# Nanobody variants against a Sphingomonadales thioesterase superfamily protein

A phenylalanine on a target strand, with a tryptophan and two arginines nearby, marked this site on a thioesterase superfamily protein from Sphingomonadales. All structures and binding outcomes here were predicted by computer rather than measured.

Target sequence: MATGFNALIGLRHIGLDDGRYWIEIDAGDAHVHERGFVHGGVILSLLDIAMARVVRHGEGGERYMPTIEFNASFLRPIEPGRLRACGTILKRSRTLCRAEATLFDAQGRPGASGRAAFVSQP

Starting nanobody: QVQLQESGGGLVQAGGSLRLSCTTSGFTYPPEASSWFRQAPGEEREFVGAIFGIFKSTDYADSVKGRFTISRDNAKNTFYLQMNSLKTEDTAVYYCAAYEWKLDESGEPNFLTYWGQGTQVTVSS

Co-folded model of the target and the binder:
């Protein structure tokens, strides 16, 4: 049974598609701030998870690869609904992997992007 | 220069089918997501559907769910809208949209939305 934060936010894995790892949630009342838009923390989490999954996919899926740095750009308020993020590897080295991600609203419009580095232990 | 061009519109009787195409050019990489919108006279442009990736996920407006299907062929730089069981309410100009992320000349991030010119679909009773 799924547990933890990913289960709490309703995360679903779509999977790898042409080098990009896709995830989704149905963002509803539990995911919004008081102004009714999707909370920035949810957006950051989706970007991070999408990047973490794409980097781990090439490493057997269960390797511990913590995020060590993360930068994000929030482009517009995001309304509740189906949100999707995709992560793509930028560069992989022996001890580090860098990735980027884009978050899309239900209409396919990008609303945020991120870039992060992940530790890999040989 | 990024360009989107719709084709395949026309006149069709209610209950019929049409397939619209949106051919893209000028992208460095195929867009991650692509969308269809439509606009009837005097109305605001409304969402029809979107496709995310090649095979993984689609979303549709409730008014077209079950009747319309979006697909894409990256080898042809084209994505499609298959419209079945057309109703007179589906009469509109249909637009495809795609998105791109770029740094502008000052190094600031910029998301760009590209629209096609539109293709007319007319559903007669």
């Amino acid at each position: 049974m799924a547990t933890g934060f990913n289960a709490l936010i309703g995360l679903r894995h779509i999977g790898l598609d042409d080098g990009r790892y896709w995830i989704e949630i149905d963002a509803g009342d539990a995911h919004v701030h008081e102004r009714g838009f999707v909370h920035g923390g949810v957006i950051l989490s989706l970007l991070d998870i999408a990047m973490a999954r794409v980097v781990r996919h090439g490493e057997g899926g269960e390797r511990y690869m913590p995020t060590i740095e993360f930068n994000a750009s929030f482009l517009r308020p995001i309304e509740p609904g189906r949100l999707r993020a995709c992560g793509t590897i930028l560069k992989r080295s022996r001890t580090l992997c860098r990735a980027e991600a884009t978050l899309f609203d239900a209409q396919g419009r990008p609303g945020a992007s991120g870039r992060a580095a992940f530790v890999s232990q040989p | 220069q990024v360009q989107l061009q719709e084709s395949g519109g026309g006149l069709v009787q209610a209950g019929g089918s049409l397939r619209l195409s949106c051919t893209t050019s000028g992208f460095t990489y195929p867009p991650e997501a692509s969308s269809w919108f439509r606009q009837a006279p005097g109305e605001e442009r409304e969402f029809v559907g979107a496709i995310f990736g090649i095979f993984k996920s689609t979303d549709y407006a409730d008014s077209v769910k079950g009747r319309f299907t979006i697909s894409r062929d990256n080898a042809k730089n084209t994505f499609y809208l298959q419209m079945n069981s057309l109703k007179t309410e589906d009469t509109a100009v249909y637009y495809c949209a795609a998105y791109e992320w770029k740094l502008d000349e000052s190094g600031e991030p910029n998301f760009l939305t590209y629209w096609g010119q539109g293709t007319q679909v007319t559903v007669s009773s």

Numbering runs sequentially along each chain, not by an antibody scheme, and every mutation was in the binder. Initially, binder Glu32, Ala33 and Phe52 gathered around target Phe104, while binder Tyr99 lay along the target's Gly108–Pro110 loop.

## 1. Ala33Tyr/Trp101Asn

Ala33Tyr/Trp101Asn was predicted to bind worse than the start, which remained the working design. In CDR1, Ala33 had rested against target Phe104, while Trp101 in CDR3 had grazed target Leu75 and Ser113. The variant could not be placed reliably. Tyrosine may have crowded the alanine's space, but the two effects were not separable.

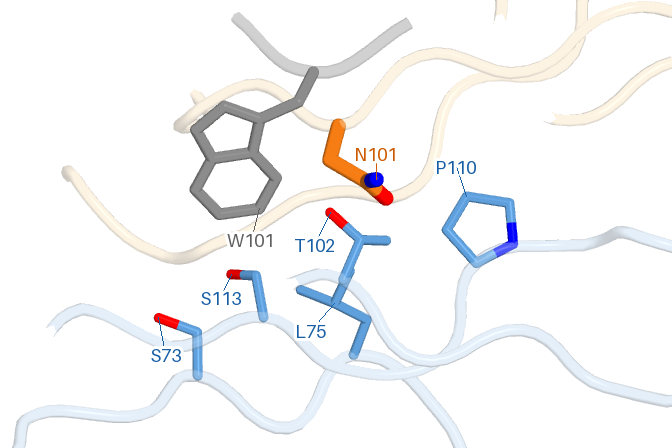
Trp101Asn overlaid on the earlier pose, with the old side chain gray, the new one orange and target residues, including Leu75 and Ser113, blue. In every panel, a dashed line is a polar contact in that particular model; the text goes by what most predictions agree on, which may be fewer bonds.

## 2. Glu32Tyr/Tyr99Asp

Glu32Tyr/Tyr99Asp weakened predicted binding and was dropped. Glu32 had formed a salt bridge with target Arg20 and lain against target Trp22, Cys86 and Phe104. Tyr99, in CDR3, had covered target Gly108, Arg109 and Pro110. No dependable pose emerged, and losing either the charge pair or the ring over the loop could have been responsible.

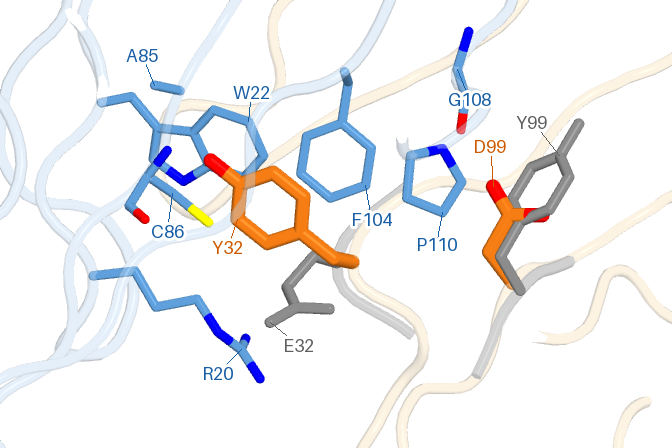
Glu32Tyr/Tyr99Asp on the earlier pose, with target Arg20, Trp22, Phe104 and Pro110.

## 3. Ala33Val/Gly53Tyr

Ala33Val/Gly53Tyr was predicted to bind worse and was set aside. Ala33 had met target Phe104, and Gly53 in CDR2 had skimmed target Asp17 and Trp22. Both mutations added bulk where room may have been scarce, although the variant's placement was too uncertain to show a clash.

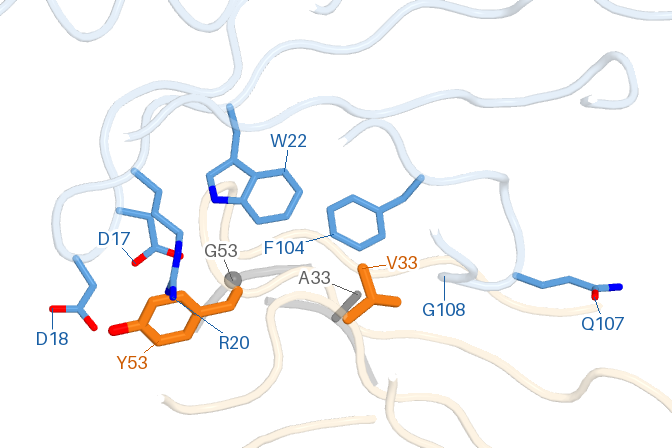
Ala33Val/Gly53Tyr on the earlier pose, with target Asp17, Trp22 and Phe104.

## 4. Ala33Ser/Leu103Tyr

Ala33Ser/Leu103Tyr was predicted to bind better and became the working design. Ser33 kept the contact with target Phe104 and added a hydrogen bond to the backbone of target Gly108. In CDR3, Tyr103 brushed target Asn71 and Ser73, where leucine had made no lasting contact. Serine offered a hydroxyl for little extra volume, a plausible source of the gain, but neither mutation was tested alone.

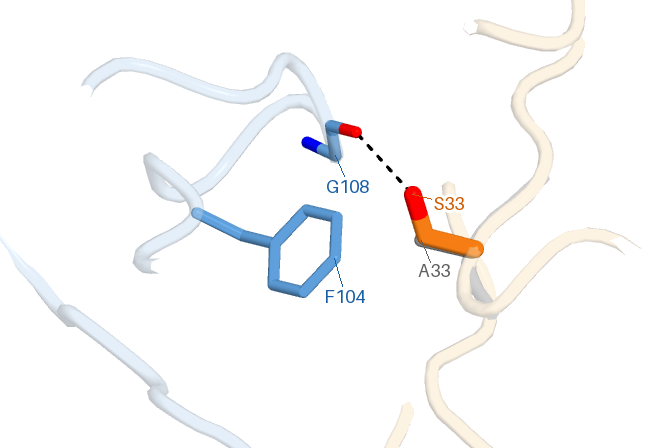
Ala33Ser beside target Phe104 and Gly108.

## 5. Phe52Gln

With Phe52Gln, predicted binding was far weaker, so phenylalanine stayed. Its ring, in CDR2, had nestled against target Trp22, Arg84, Phe104 and Gly108. The variant had no convincing pose. A flexible, polar amide was probably a poor substitute for a flat ring among aromatic side chains and an arginine.

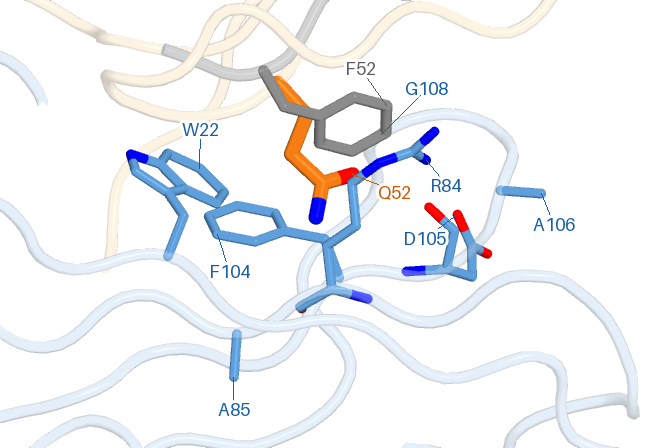
Phe52Gln on the earlier pose, with target Trp22, Arg84 and Phe104.

## 6. Phe55Gly

Phe55Gly strengthened predicted binding and was carried forward. This CDR2 phenylalanine had only grazed target Asp17, and glycine made no consistent contact. Binder Pro30 also lost a backbone hydrogen bond to target Arg20. The contacts did not explain the gain; glycine may have let the loop bend more easily.

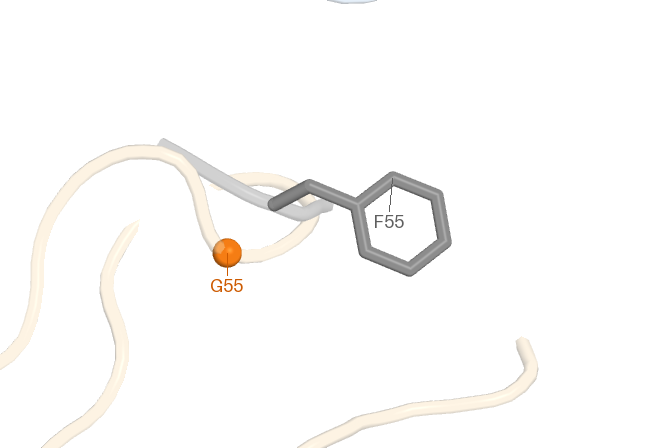
Phe55Gly, with no target residue near enough to draw.

## 7. Lys56Asn

Lys56Asn was predicted to bind far worse and was discarded. In CDR2, Lys56 had leaned on target Ile14 and hydrogen-bonded to the backbone of target Leu16. The new pose was unresolved, but asparagine was probably too short to supply both the nonpolar contact and the polar tip, and it also removed a charge.

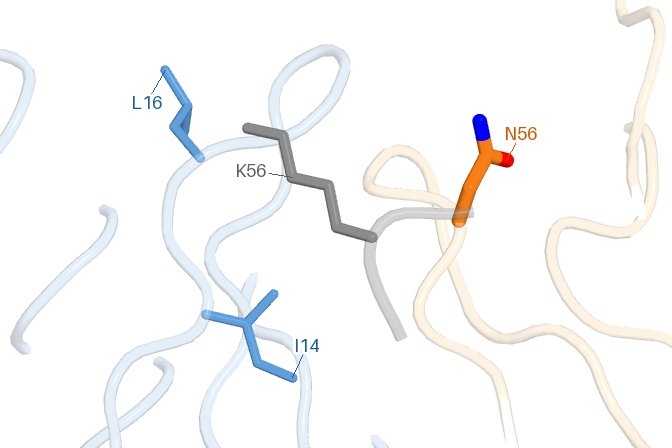
Lys56Asn on the earlier pose, with target Ile14 and Leu16.

## 8. Ser35Asp/Tyr99Phe

Ser35Asp/Tyr99Phe gave much weaker predicted binding and was not kept. Ser35 in CDR1 had hydrogen-bonded to the backbone of target Gln107, while Tyr99 had covered the next stretch of that loop. Without a trustworthy pose, an ill-accommodated carboxylate and the missing tyrosine hydroxyl both remained possible causes.

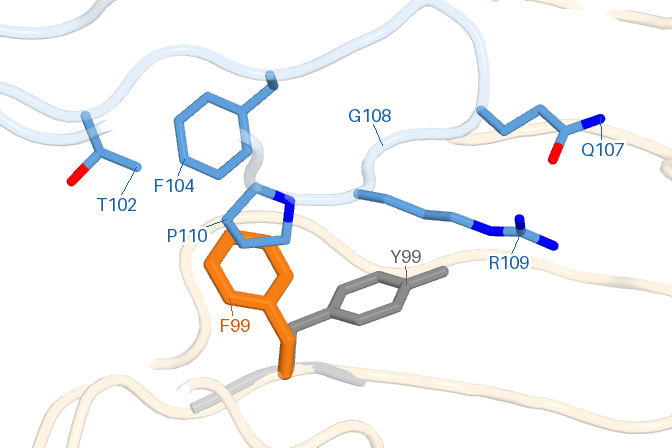
Tyr99Phe on the earlier pose, with target Gln107, Gly108, Arg109 and Pro110.

## 9. Ser33Leu/Ile54Lys

Ser33Leu/Ile54Lys was predicted to bind far worse, leaving the working design unchanged. Ser33 had bonded to target Gly108, and Ile54 in CDR2 had held target Asp17 through packing and a backbone hydrogen bond. The variant could not be positioned with confidence. Leucine traded the hydroxyl for bulk, and any attraction between lysine and the target aspartate was apparently insufficient.

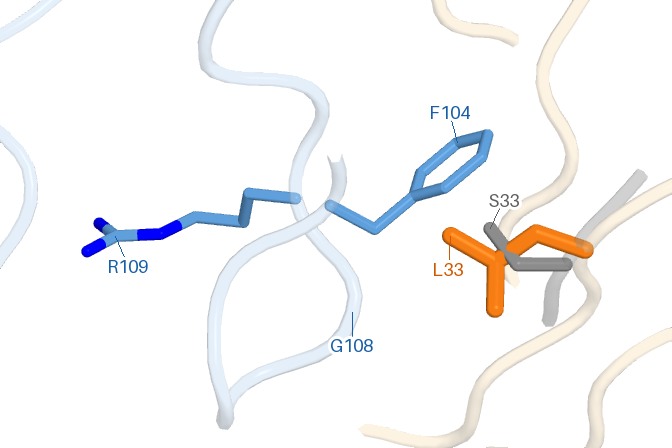
Ser33Leu beside target Phe104, Gly108 and Arg109.

## 10. Asp59Tyr/Pro109Leu

For Asp59Tyr/Pro109Leu, predicted binding was far weaker, and the pair was dropped. Asp59 in CDR2 had formed a salt bridge with target Arg84, and Pro109 in CDR3 had sat against target Ser73 and Leu75. No reliable arrangement was found. The lost charge, a loosened CDR3 or both may have contributed.

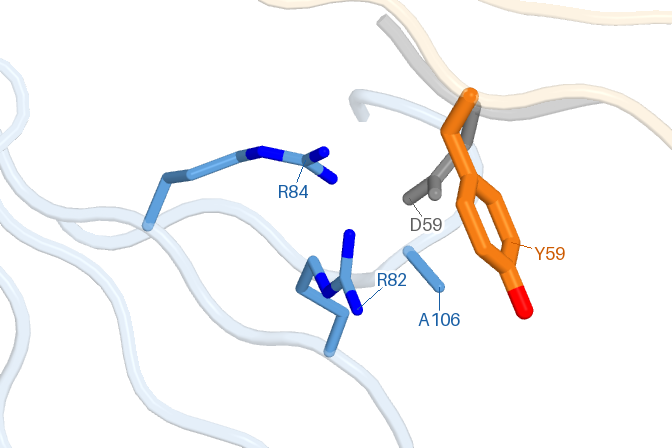
Asp59Tyr on the earlier pose, with target Arg82, Arg84 and Ala106.

## 11. Asp59Trp

Asp59Trp was predicted to bind far worse, so aspartate was retained. Tryptophan reached target Arg82 and Ala106 but gave up the salt bridge to target Arg84. Binder Lys56 gained contact with target Asp17, while binder Ser57 lost its hydrogen bond to target Glu24. The new packing seemingly could not repay these polar losses, a reading also consistent with the tyrosine variant.

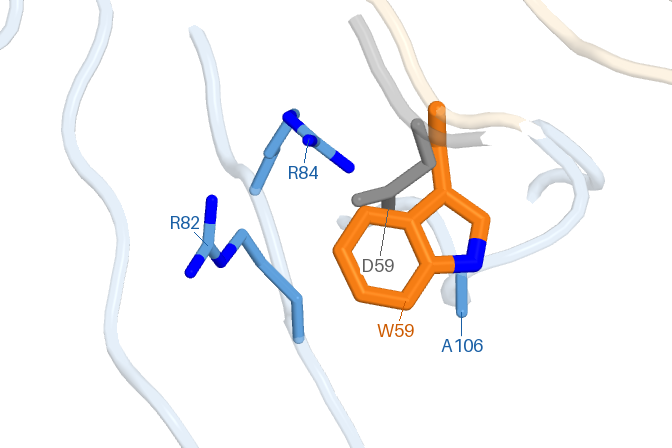
Asp59Trp beside target Arg82, Arg84 and Ala106.

## 12. Pro30Ser/Tyr99Phe

Pro30Ser/Tyr99Phe made predicted binding much weaker and was rejected. Pro30 in CDR1 had only brushed target Arg20, whereas Tyr99 had lain across target Gly108–Pro110. The variant's pose was uncertain. A second large loss involving Tyr99Phe suggested that the hydroxyl mattered, though the contacts gave no reason and the mutation was not isolated.

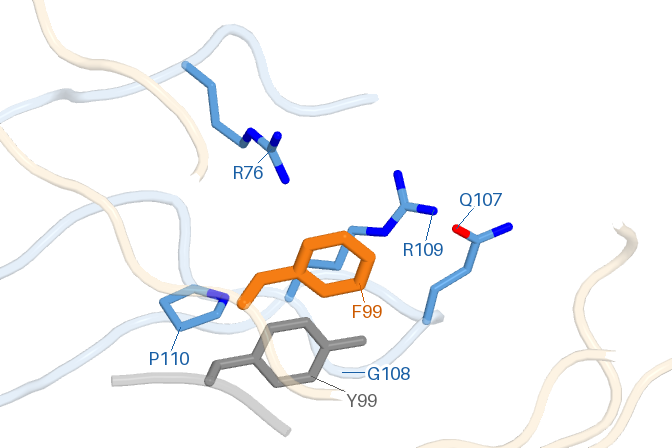
Tyr99Phe on the earlier pose, with target Arg76, Gly108, Arg109 and Pro110.

## 13. Glu32Leu/Phe52Val

Glu32Leu/Phe52Val was predicted to bind worse and was not adopted. Leu32 still touched target Arg20 and Phe104, but lost the salt bridge and the contacts with target Trp22 and Cys86. Val52 kept target Trp22, Arg84 and Phe104 but no longer reached Gly108. Binder Ser57 gained packing against target Arg84, yet binder Ile54 lost its bond to target Asp17, and binder Lys56 released target Ile14 and Leu16. Hydrophobicity alone appeared insufficient here without the matching charge and shape.

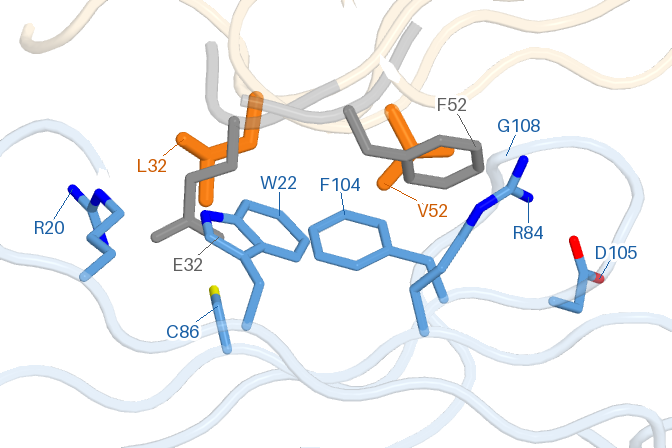
Glu32Leu/Phe52Val beside target Arg20, Trp22, Arg84 and Phe104.

## 14. Pro30Asn/Trp101Tyr

With Pro30Asn/Trp101Tyr, predicted binding was stronger, and both mutations joined the working design. Asn30 made a backbone hydrogen bond to target Arg20, which proline had merely grazed. Trp101 had by now contacted target Leu75, Pro110, Ala112 and Ser113, hydrogen-bonding to the serine. Tyr101 kept that bond and the leucine and serine contacts, and added a hydrogen bond to target Arg115.

Binder Phe111 also settled against target Thr102, Gly111 and Ala112, while binder Tyr103 lost contact with target Arg115. The smaller ring may have made room for binder Phe111, but either mutation could have driven the gain.

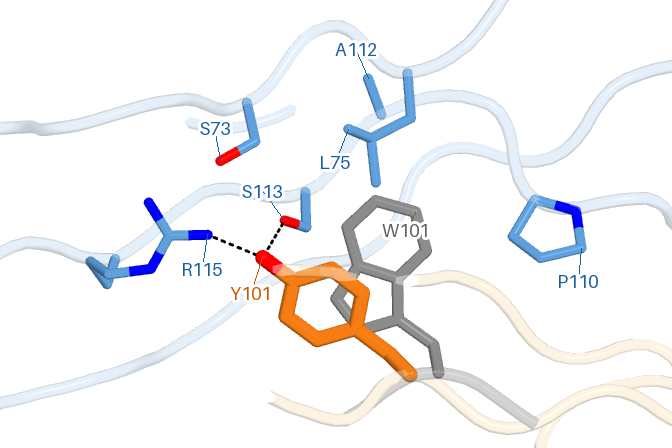
Trp101Tyr beside target Leu75, Ser113 and Arg115.

## 15. Ser33Phe/Ile54Asn

Ser33Phe/Ile54Asn was predicted to bind far worse and was discarded. Ser33 had touched target Phe104 and bonded to target Gly108, while Ile54 had engaged target Asp17. No credible pose was obtained. Crowding by phenylalanine would fit the other enlargements at position 33, although losing the isoleucine may also have mattered.

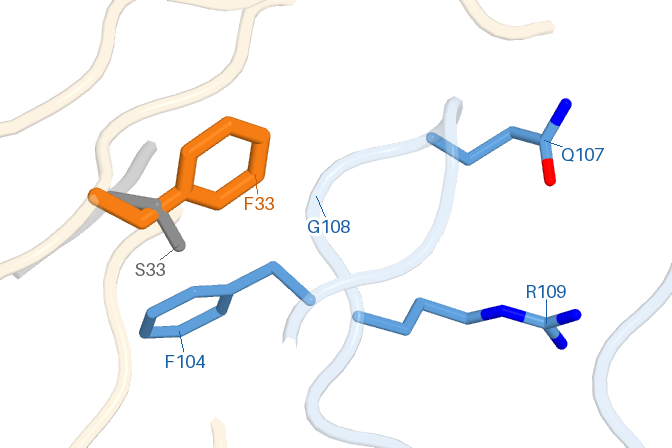
Ser33Phe beside target Phe104, Gln107 and Gly108.

## The final design

The best design came from variant 14 and carried Pro30Asn/Ala33Ser/Phe55Gly/Trp101Tyr/Leu103Tyr. It was predicted to bind far better than the start, with moderate confidence in its modelled interface.

Final sequence: QVQLQESGGGLVQAGGSLRLSCTTSGFTYNPESSSWFRQAPGEEREFVGAIFGIGKSTDYADSVKGRFTISRDNAKNTFYLQMNSLKTEDTAVYYCAAYEYKYDESGEPNFLTYWGQGTQVTVSS

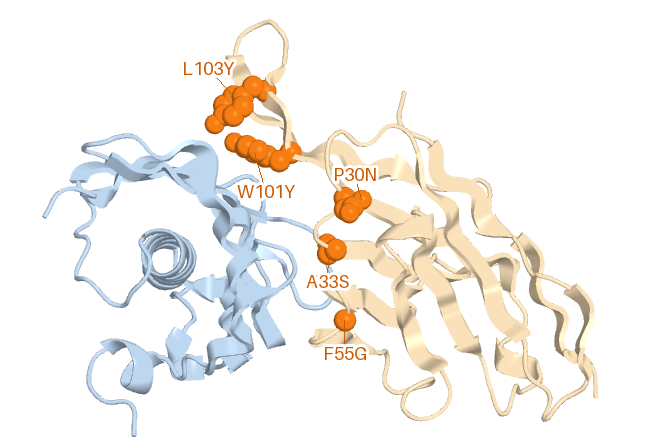
The final complex, with the target pale blue, the binder pale orange and side chains changed from the start as orange spheres.

## What the target wants from a binder

The predictions favored an aromatic ring at binder position 52 against target Trp22 and Phe104, flanked by acids at binder positions 32 and 59 that paired with target Arg20 and Arg84. They also favored a long lysine at 56, reaching target Ile14 and Leu16, and glycine over phenylalanine at 55. Single mutations supported the choices at 52, 55, 56 and 59.

Paired mutations pointed less firmly to the acid at 32, to serines at binder positions 33 and 35 that bonded to the target loop's backbone, and to isoleucine at 54. Tyrosines appeared to suit binder positions 99, over that loop, and 101, beside target Ser113 and Arg115.

The predictions disfavored replacing the acids with uncharged bulk, making position 52 polar or shortening the lysine. Every variant that put something larger than serine at 33, or removed tyrosine from 99, was also predicted to bind worse, though always alongside a second mutation.